User: The target is 3-hydroxylacyl-ACP dehydratase from Parvibium lacunae: MCLLDRILDYRSNYIEIAAHVQEHAWYLNRAGEMPSWIALEMMAQAAAAYSGLERWLDGQTDQSSRVGMLLGTRELSLLKPTVAINSELRVIAHQTYRDSAGMGAIQGELWHGDAQIATALLKVYELPADISMDSL

The starting binder is: NKALKLFRRLVKKAEDFLKDDGPITTGYVNEDDPDADHWAALVQNPKGDAFLIIVDKNAKVLSANAQLLLQ

Folding the sequences together gives this model.
Amino acid sequence: MCLLDRILDYRSNYIEIAAHVQEHAWYLNRAGEMPSWIALEMMAQAAAAYSGLERWLDGQTDQSSRVGMLLGTRELSLLKPTVAINSELRVIAHQTYRDSAGMGAIQGELWHGDAQIATALLKVYELPADISMDSL
Amino acid sequence: NKALKLFRRLVKKAEDFLKDDGPITTGYVNEDDPDADHWAALVQNPKGDAFLIIVDKNAKVLSANAQLLLQ
């Protein structure tokens, strides 16, 4: 299940990804609109894309041994209740914190034009590539 | 429907986890449709803590949520 279309911008601690509200999507409500809280999955997928690109650029190709976990969502703010079909969206993930143990925080945002739809703080955990489960 | 039972169990766990911090709110996609391809719920408390639960018709948990909810 991929909710994202294409990467728009990638730089240090930042990714911006294009998305849209698909016609006939499984998540549409009875009024035919996307509940804005679907943004949390878009933000999680953007955070995963950022981490995957970081691993690729660092030459790390063993993706099956890395566990990217969403430990929690905090400070969820839904500024609009729903988004209409065919709306063009921008998904932003700011990595605000990452330690050597793999603990991190991502500030996620969903935008429709100049309108902010949702924000959340995502707490994530990922084992470093050169540390295995036997180090724990 | 095994997938829908799993979905409901995970929602209940999320609600139990969050209820100690105030009244919870739960929103749904396809809650009562046994023929849906996916079910989703957002469970949240007044502090803005939240669980997003997505289960597909094959009983696969698709959302990247906290480990506490997975069996």

Where do they meet?

Reply: The binder's sheet covers a largely hydrophobic patch around the target's Trp26, Trp37 and Leu40, with Glu41 alongside. Binder Gly48 and Ala50 form backbone hydrogen bonds along the target's Thr73 to Leu76 stretch. The structures and every effect on binding are computed, not measured. Each variant is compared with the template, the best design so far.

User: What does the binder mutation Leu42Val do?

Reply: It is predicted to strengthen binding and becomes the template. On the second strand, leucine packs against target Trp37 and Leu76. Valine keeps only Trp37, while binder Ala50 picks up Leu76. Valine suits strands, but the contacts offer no clear reason for the gain.

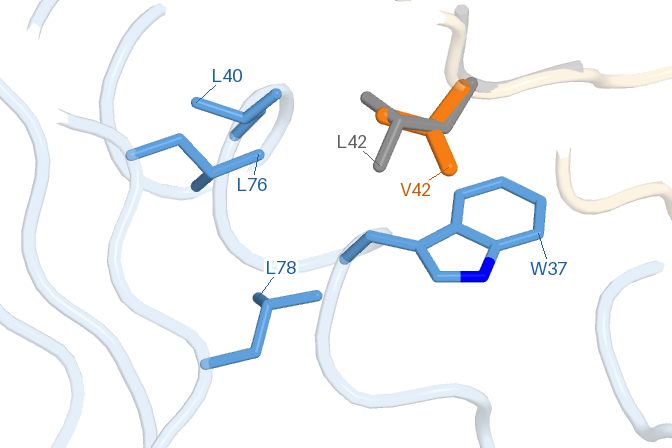
Leu42Val near target Trp37 and Leu76, with the old side chain gray, the new one orange and target residues blue. In every panel, a dashed line is a polar contact in that particular model; the discussion ignores those that don't recur across predictions.

User: And Ser63Arg, on the fourth strand?

Reply: Computed binding goes up, and the mutation joins Val42 in the template. Serine hardly reaches target Glu41, whereas arginine forms a salt bridge with it and packs against target Leu70. Binder Ala66 and Gln67 gain hydrogen bonds to the backbone of target Leu70 and Leu71, though binder Leu68 loses contact with Leu71. The long, positive side chain probably helps by pairing with the acid and settling the neighboring loop.

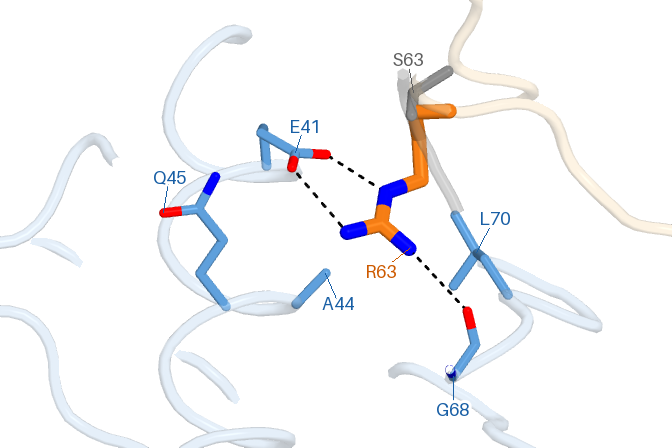
Ser63Arg with target Glu41 and Leu70.

User: What about Ala50Thr?

Reply: It ranks about the same, so alanine stays. This third-strand position keeps its backbone bond and packing with target Thr73 but loses Leu76. Binder Gly48 also loses its bond to Leu76, and binder Val29 a contact with target Pro35, at no evident cost.

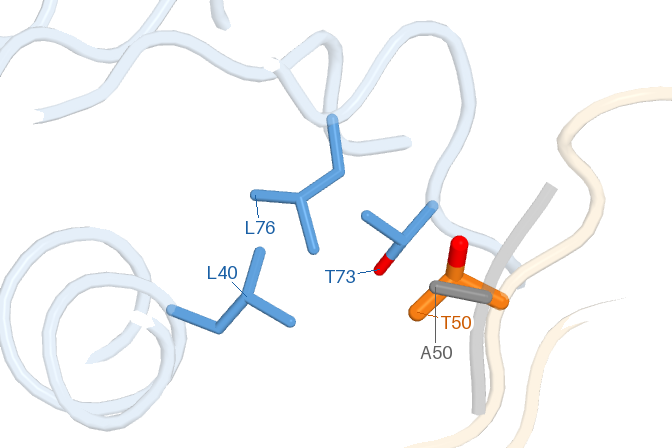
Ala50Thr between target Leu40, Thr73 and Leu76.

User: What if Val42Leu restores the leucine?

Reply: Computed binding holds level, and valine stays. Leucine regains target Leu76, while binder Val29 loses Pro35. Valine's earlier advantage does not reappear with Arg63 present, so it may depend on context.

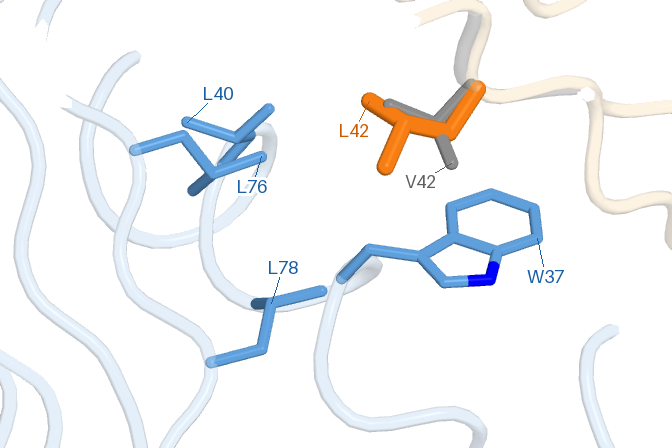
Val42Leu near target Trp37 and Leu76.

User: How does Asn65Tyr fare?

Reply: No real change is predicted, and it is not kept. Asparagine in this loop rests on target Leu70. The larger tyrosine also reaches Gly72 and hydrogen bonds to Thr73, so extra contacts need not improve a ranking.

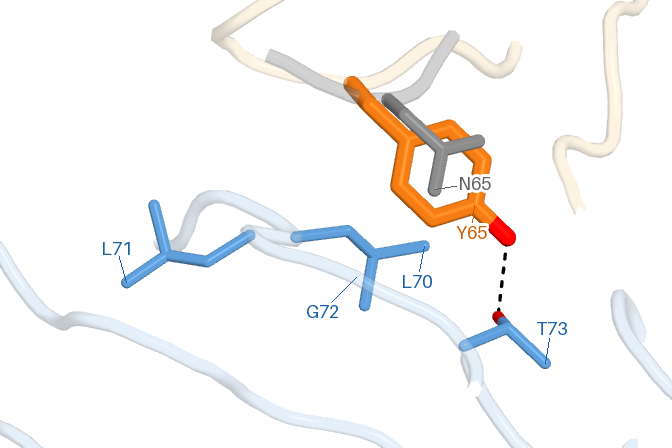
Asn65Tyr along target Leu70 to Thr73.

User: And Gln67Val, in the same loop?

Reply: It ranks alongside the template, which stands. Glutamine hydrogen bonds to the backbone of target Leu71, while the nonpolar valine makes no lasting contact. That bond appears dispensable.

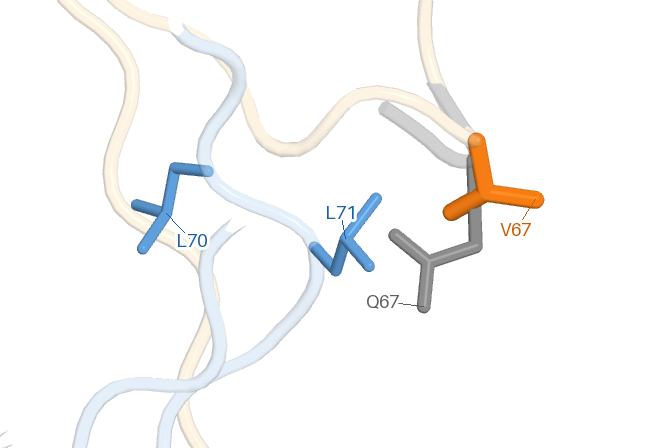
Gln67Val near target Leu70 and Leu71.

User: What does Leu52Ile do?

Reply: It is expected neither to help nor to hurt, so leucine remains. On the third strand, both isomers pack against target Trp37 and Leu40, perhaps the part that matters. Isoleucine gives up Glu41, and binder Val29 loses Pro35.

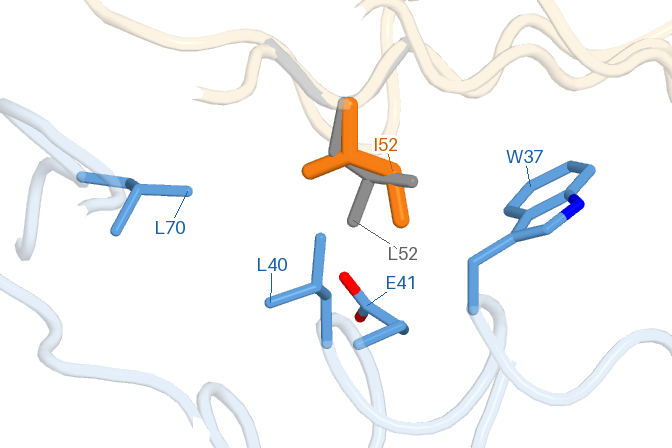
Leu52Ile among target Trp37, Leu40 and Glu41.

User: Tyr28Ile, on the first strand?

Reply: The ranking hardly moves, and tyrosine stays. Either residue only grazes target Trp37, so the aromatic ring seems to offer the interface little.

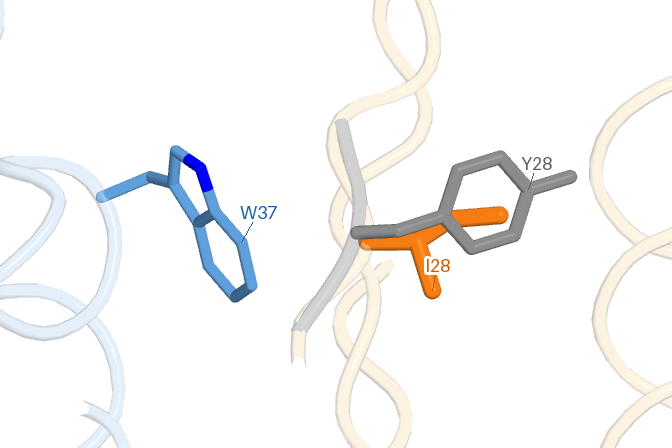
Tyr28Ile beside target Trp37.

User: And Val29Pro next door?

Reply: It ranks far worse and is dropped. Valine nestles among target Trp26, Tyr27, Pro35 and Trp37. Proline keeps only Tyr27 and Trp37, and binder Asn30 loses its hydrogen bond to the Trp26 backbone. With no amide hydrogen and a constrained backbone, proline probably distorts the strand and the loop after it.

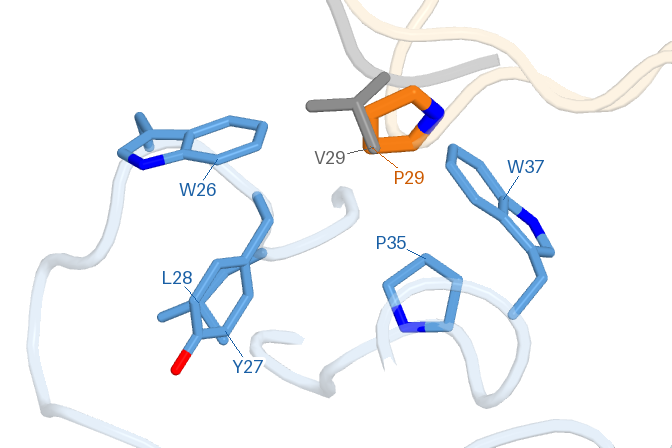
Val29Pro with target Trp26, Tyr27, Pro35 and Trp37.

User: What happens with Ala41Lys?

Reply: Computed binding falls sharply, so alanine stays. Both residues merely brush target Trp37 from the second strand, yet binder Val29 loses Pro35 and Asn30 loses its bond to Trp26. The effect looks indirect: a long, charged side chain may disturb the binder's own packing.

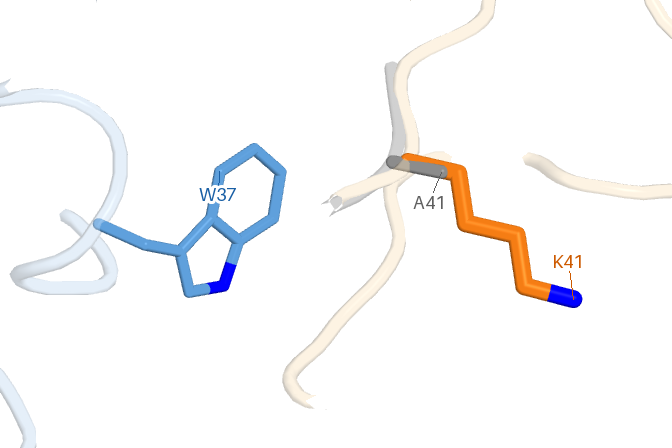
Ala41Lys near target Trp37.

User: How about Gln67Arg?

Reply: Predicted binding is essentially unchanged, and glutamine stays. Like valine, arginine loses the bond to target Leu71 and finds no stable partner, although binder Ala66 now packs against Leu71.

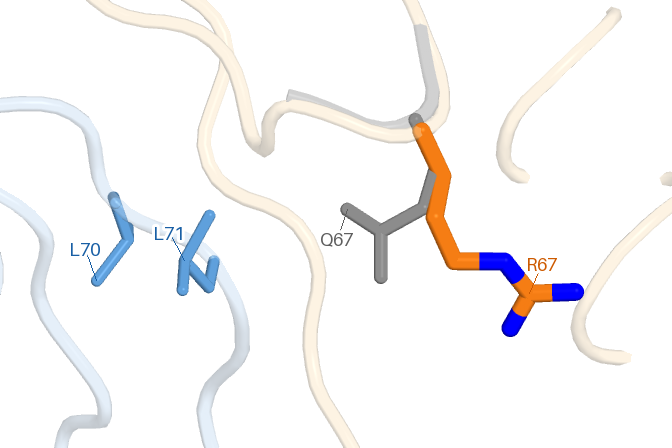
Gln67Arg near target Leu70 and Leu71.

User: And Val42Ile?

Reply: This variant ranks level with the template and is not adopted. Isoleucine keeps target Trp37, and its extra carbon reaches Leu76 without a predicted benefit.

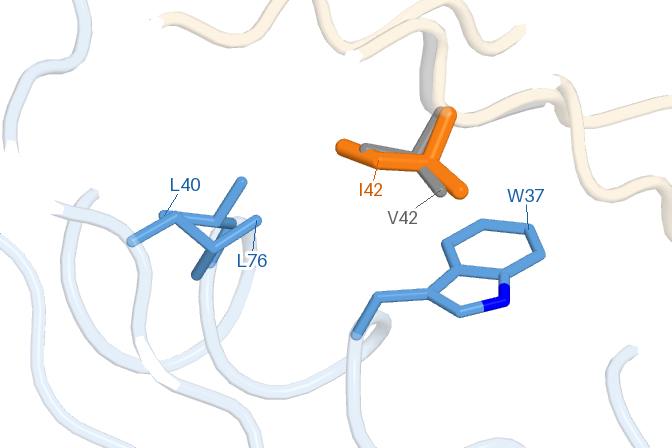
Val42Ile with target Trp37, Leu40 and Leu76.

User: What does Val29Ile do?

Reply: Computed binding stays about where it is, so valine is retained. Isoleucine preserves all of valine's contacts and adds target Ile38. Unlike proline, it is a branched, strand-friendly residue, which likely explains the tolerance.

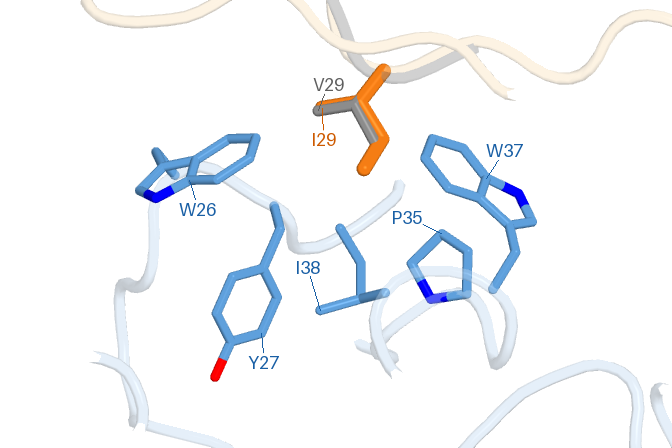
Val29Ile among target Trp26, Tyr27, Pro35, Trp37 and Ile38.

User: Asp49His, on the third strand?

Reply: It ranks no higher or lower to speak of, and aspartate stays. Aspartate skims target Thr73, Arg74 and Glu75, while histidine packs against Arg74. The negative charge seems unnecessary despite that nearby arginine.

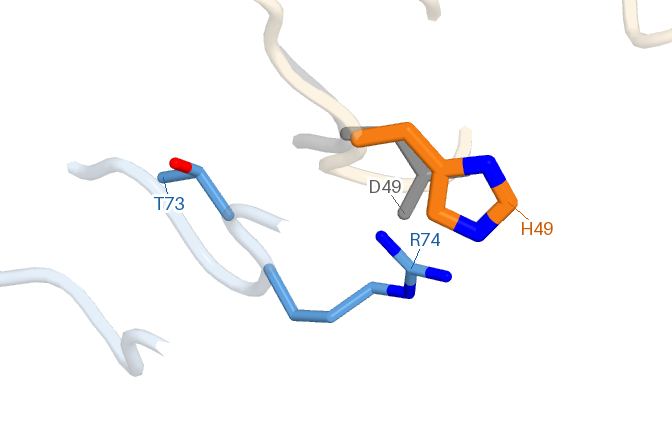
Asp49His with target Thr73 and Arg74.

User: What about Gly27Met?

Reply: The prediction is about even, so glycine remains. Methionine turns a glancing first-strand contact with target Trp37 into real packing. Binder Gln44 gains a hydrogen bond to the target's Leu76 backbone, while Val29 loses Pro35.

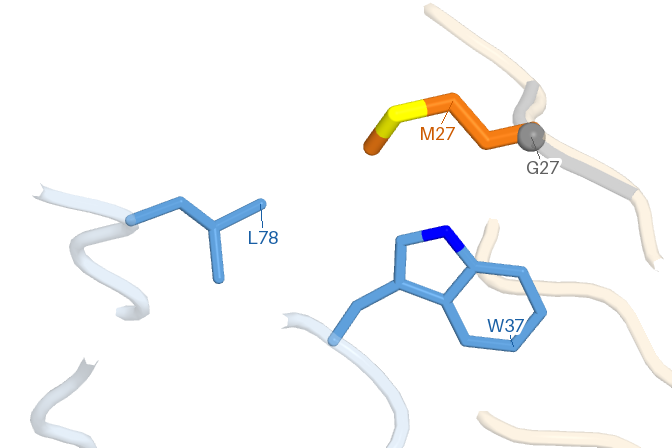
Gly27Met near target Trp37 and Leu78.

User: And Val42Tyr?

Reply: It makes little difference to computed binding and is not carried forward. The ring extends from target Trp37 to Leu76 and Leu78, and binder Gln44 again bonds to the Leu76 backbone. There is room here, but filling it brings no apparent reward.

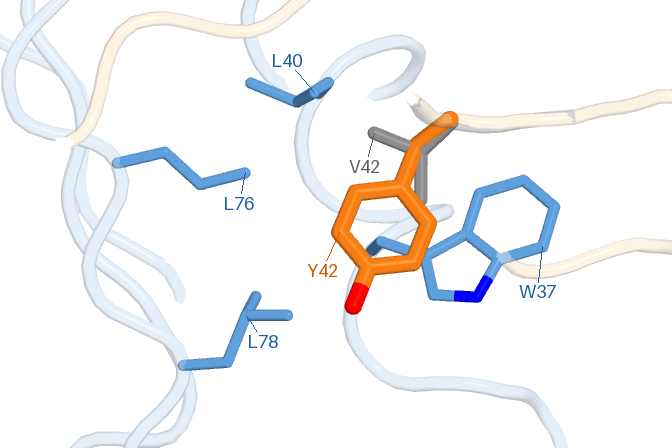
Val42Tyr with target Trp37, Leu76 and Leu78.

User: What does Gly48Arg do?

Reply: The ranking is much the same, and glycine stays. Glycine's backbone bonds to target Glu75 and Leu76 disappear, and arginine only grazes Thr73 and Arg74. The contacts do not explain why this costs so little.

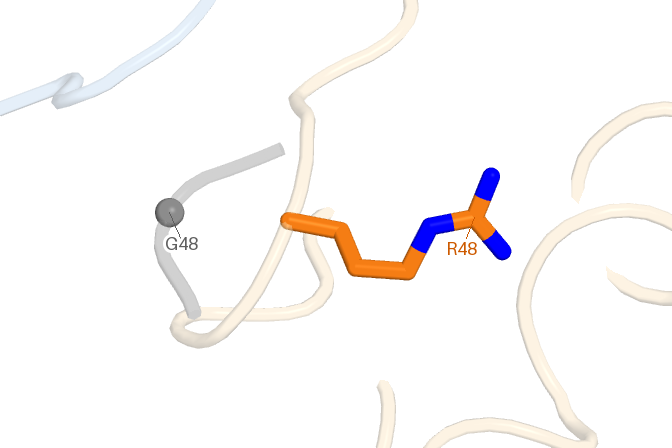
Gly48Arg with the old binder laid onto the new pose, and no target residue close enough to draw.

User: Which design is best overall?

Reply: The one carrying Leu42Val and Ser63Arg, which ranks far better than the start and has a confidently predicted interface: NKALKLFRRLVKKAEDFLKDDGPITTGYVNEDDPDADHWAAVVQNPKGDAFLIIVDKNAKVLRANAQLLLQ

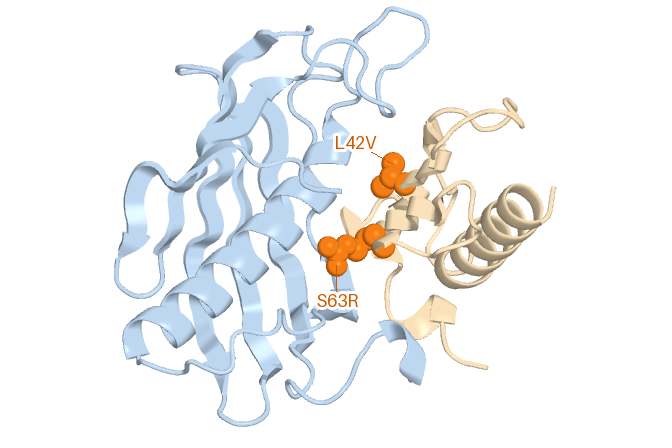
The final complex, with the target pale blue, the binder pale orange and the changed side chains as orange spheres.

User: So what does this target want from a binder?

Reply: The predictions favor a hydrophobic sheet face over the target's Trp26 and Trp37, supplied by binder Val29, Ala40, Val42, Leu52 and Ile54, with His38 also against Trp26. Valine or isoleucine suits position 29, and leucine or isoleucine suits 52. Valine is enough at 42, though larger residues fit. They also favor arginine at binder position 63, paired with target Glu41, and retain backbone bonds from binder Ala50 to target Thr73 and from Ala66 to Leu70.

They argue against proline at 29 and lysine at 41. Both cost binder Asn30 its bond to target Trp26, which suggests preserving the shape of that region. Extra bulk at binder positions 27, 49 or 65 brings no predicted gain, and positions 28, 48 and 67 tolerate the replacements tried.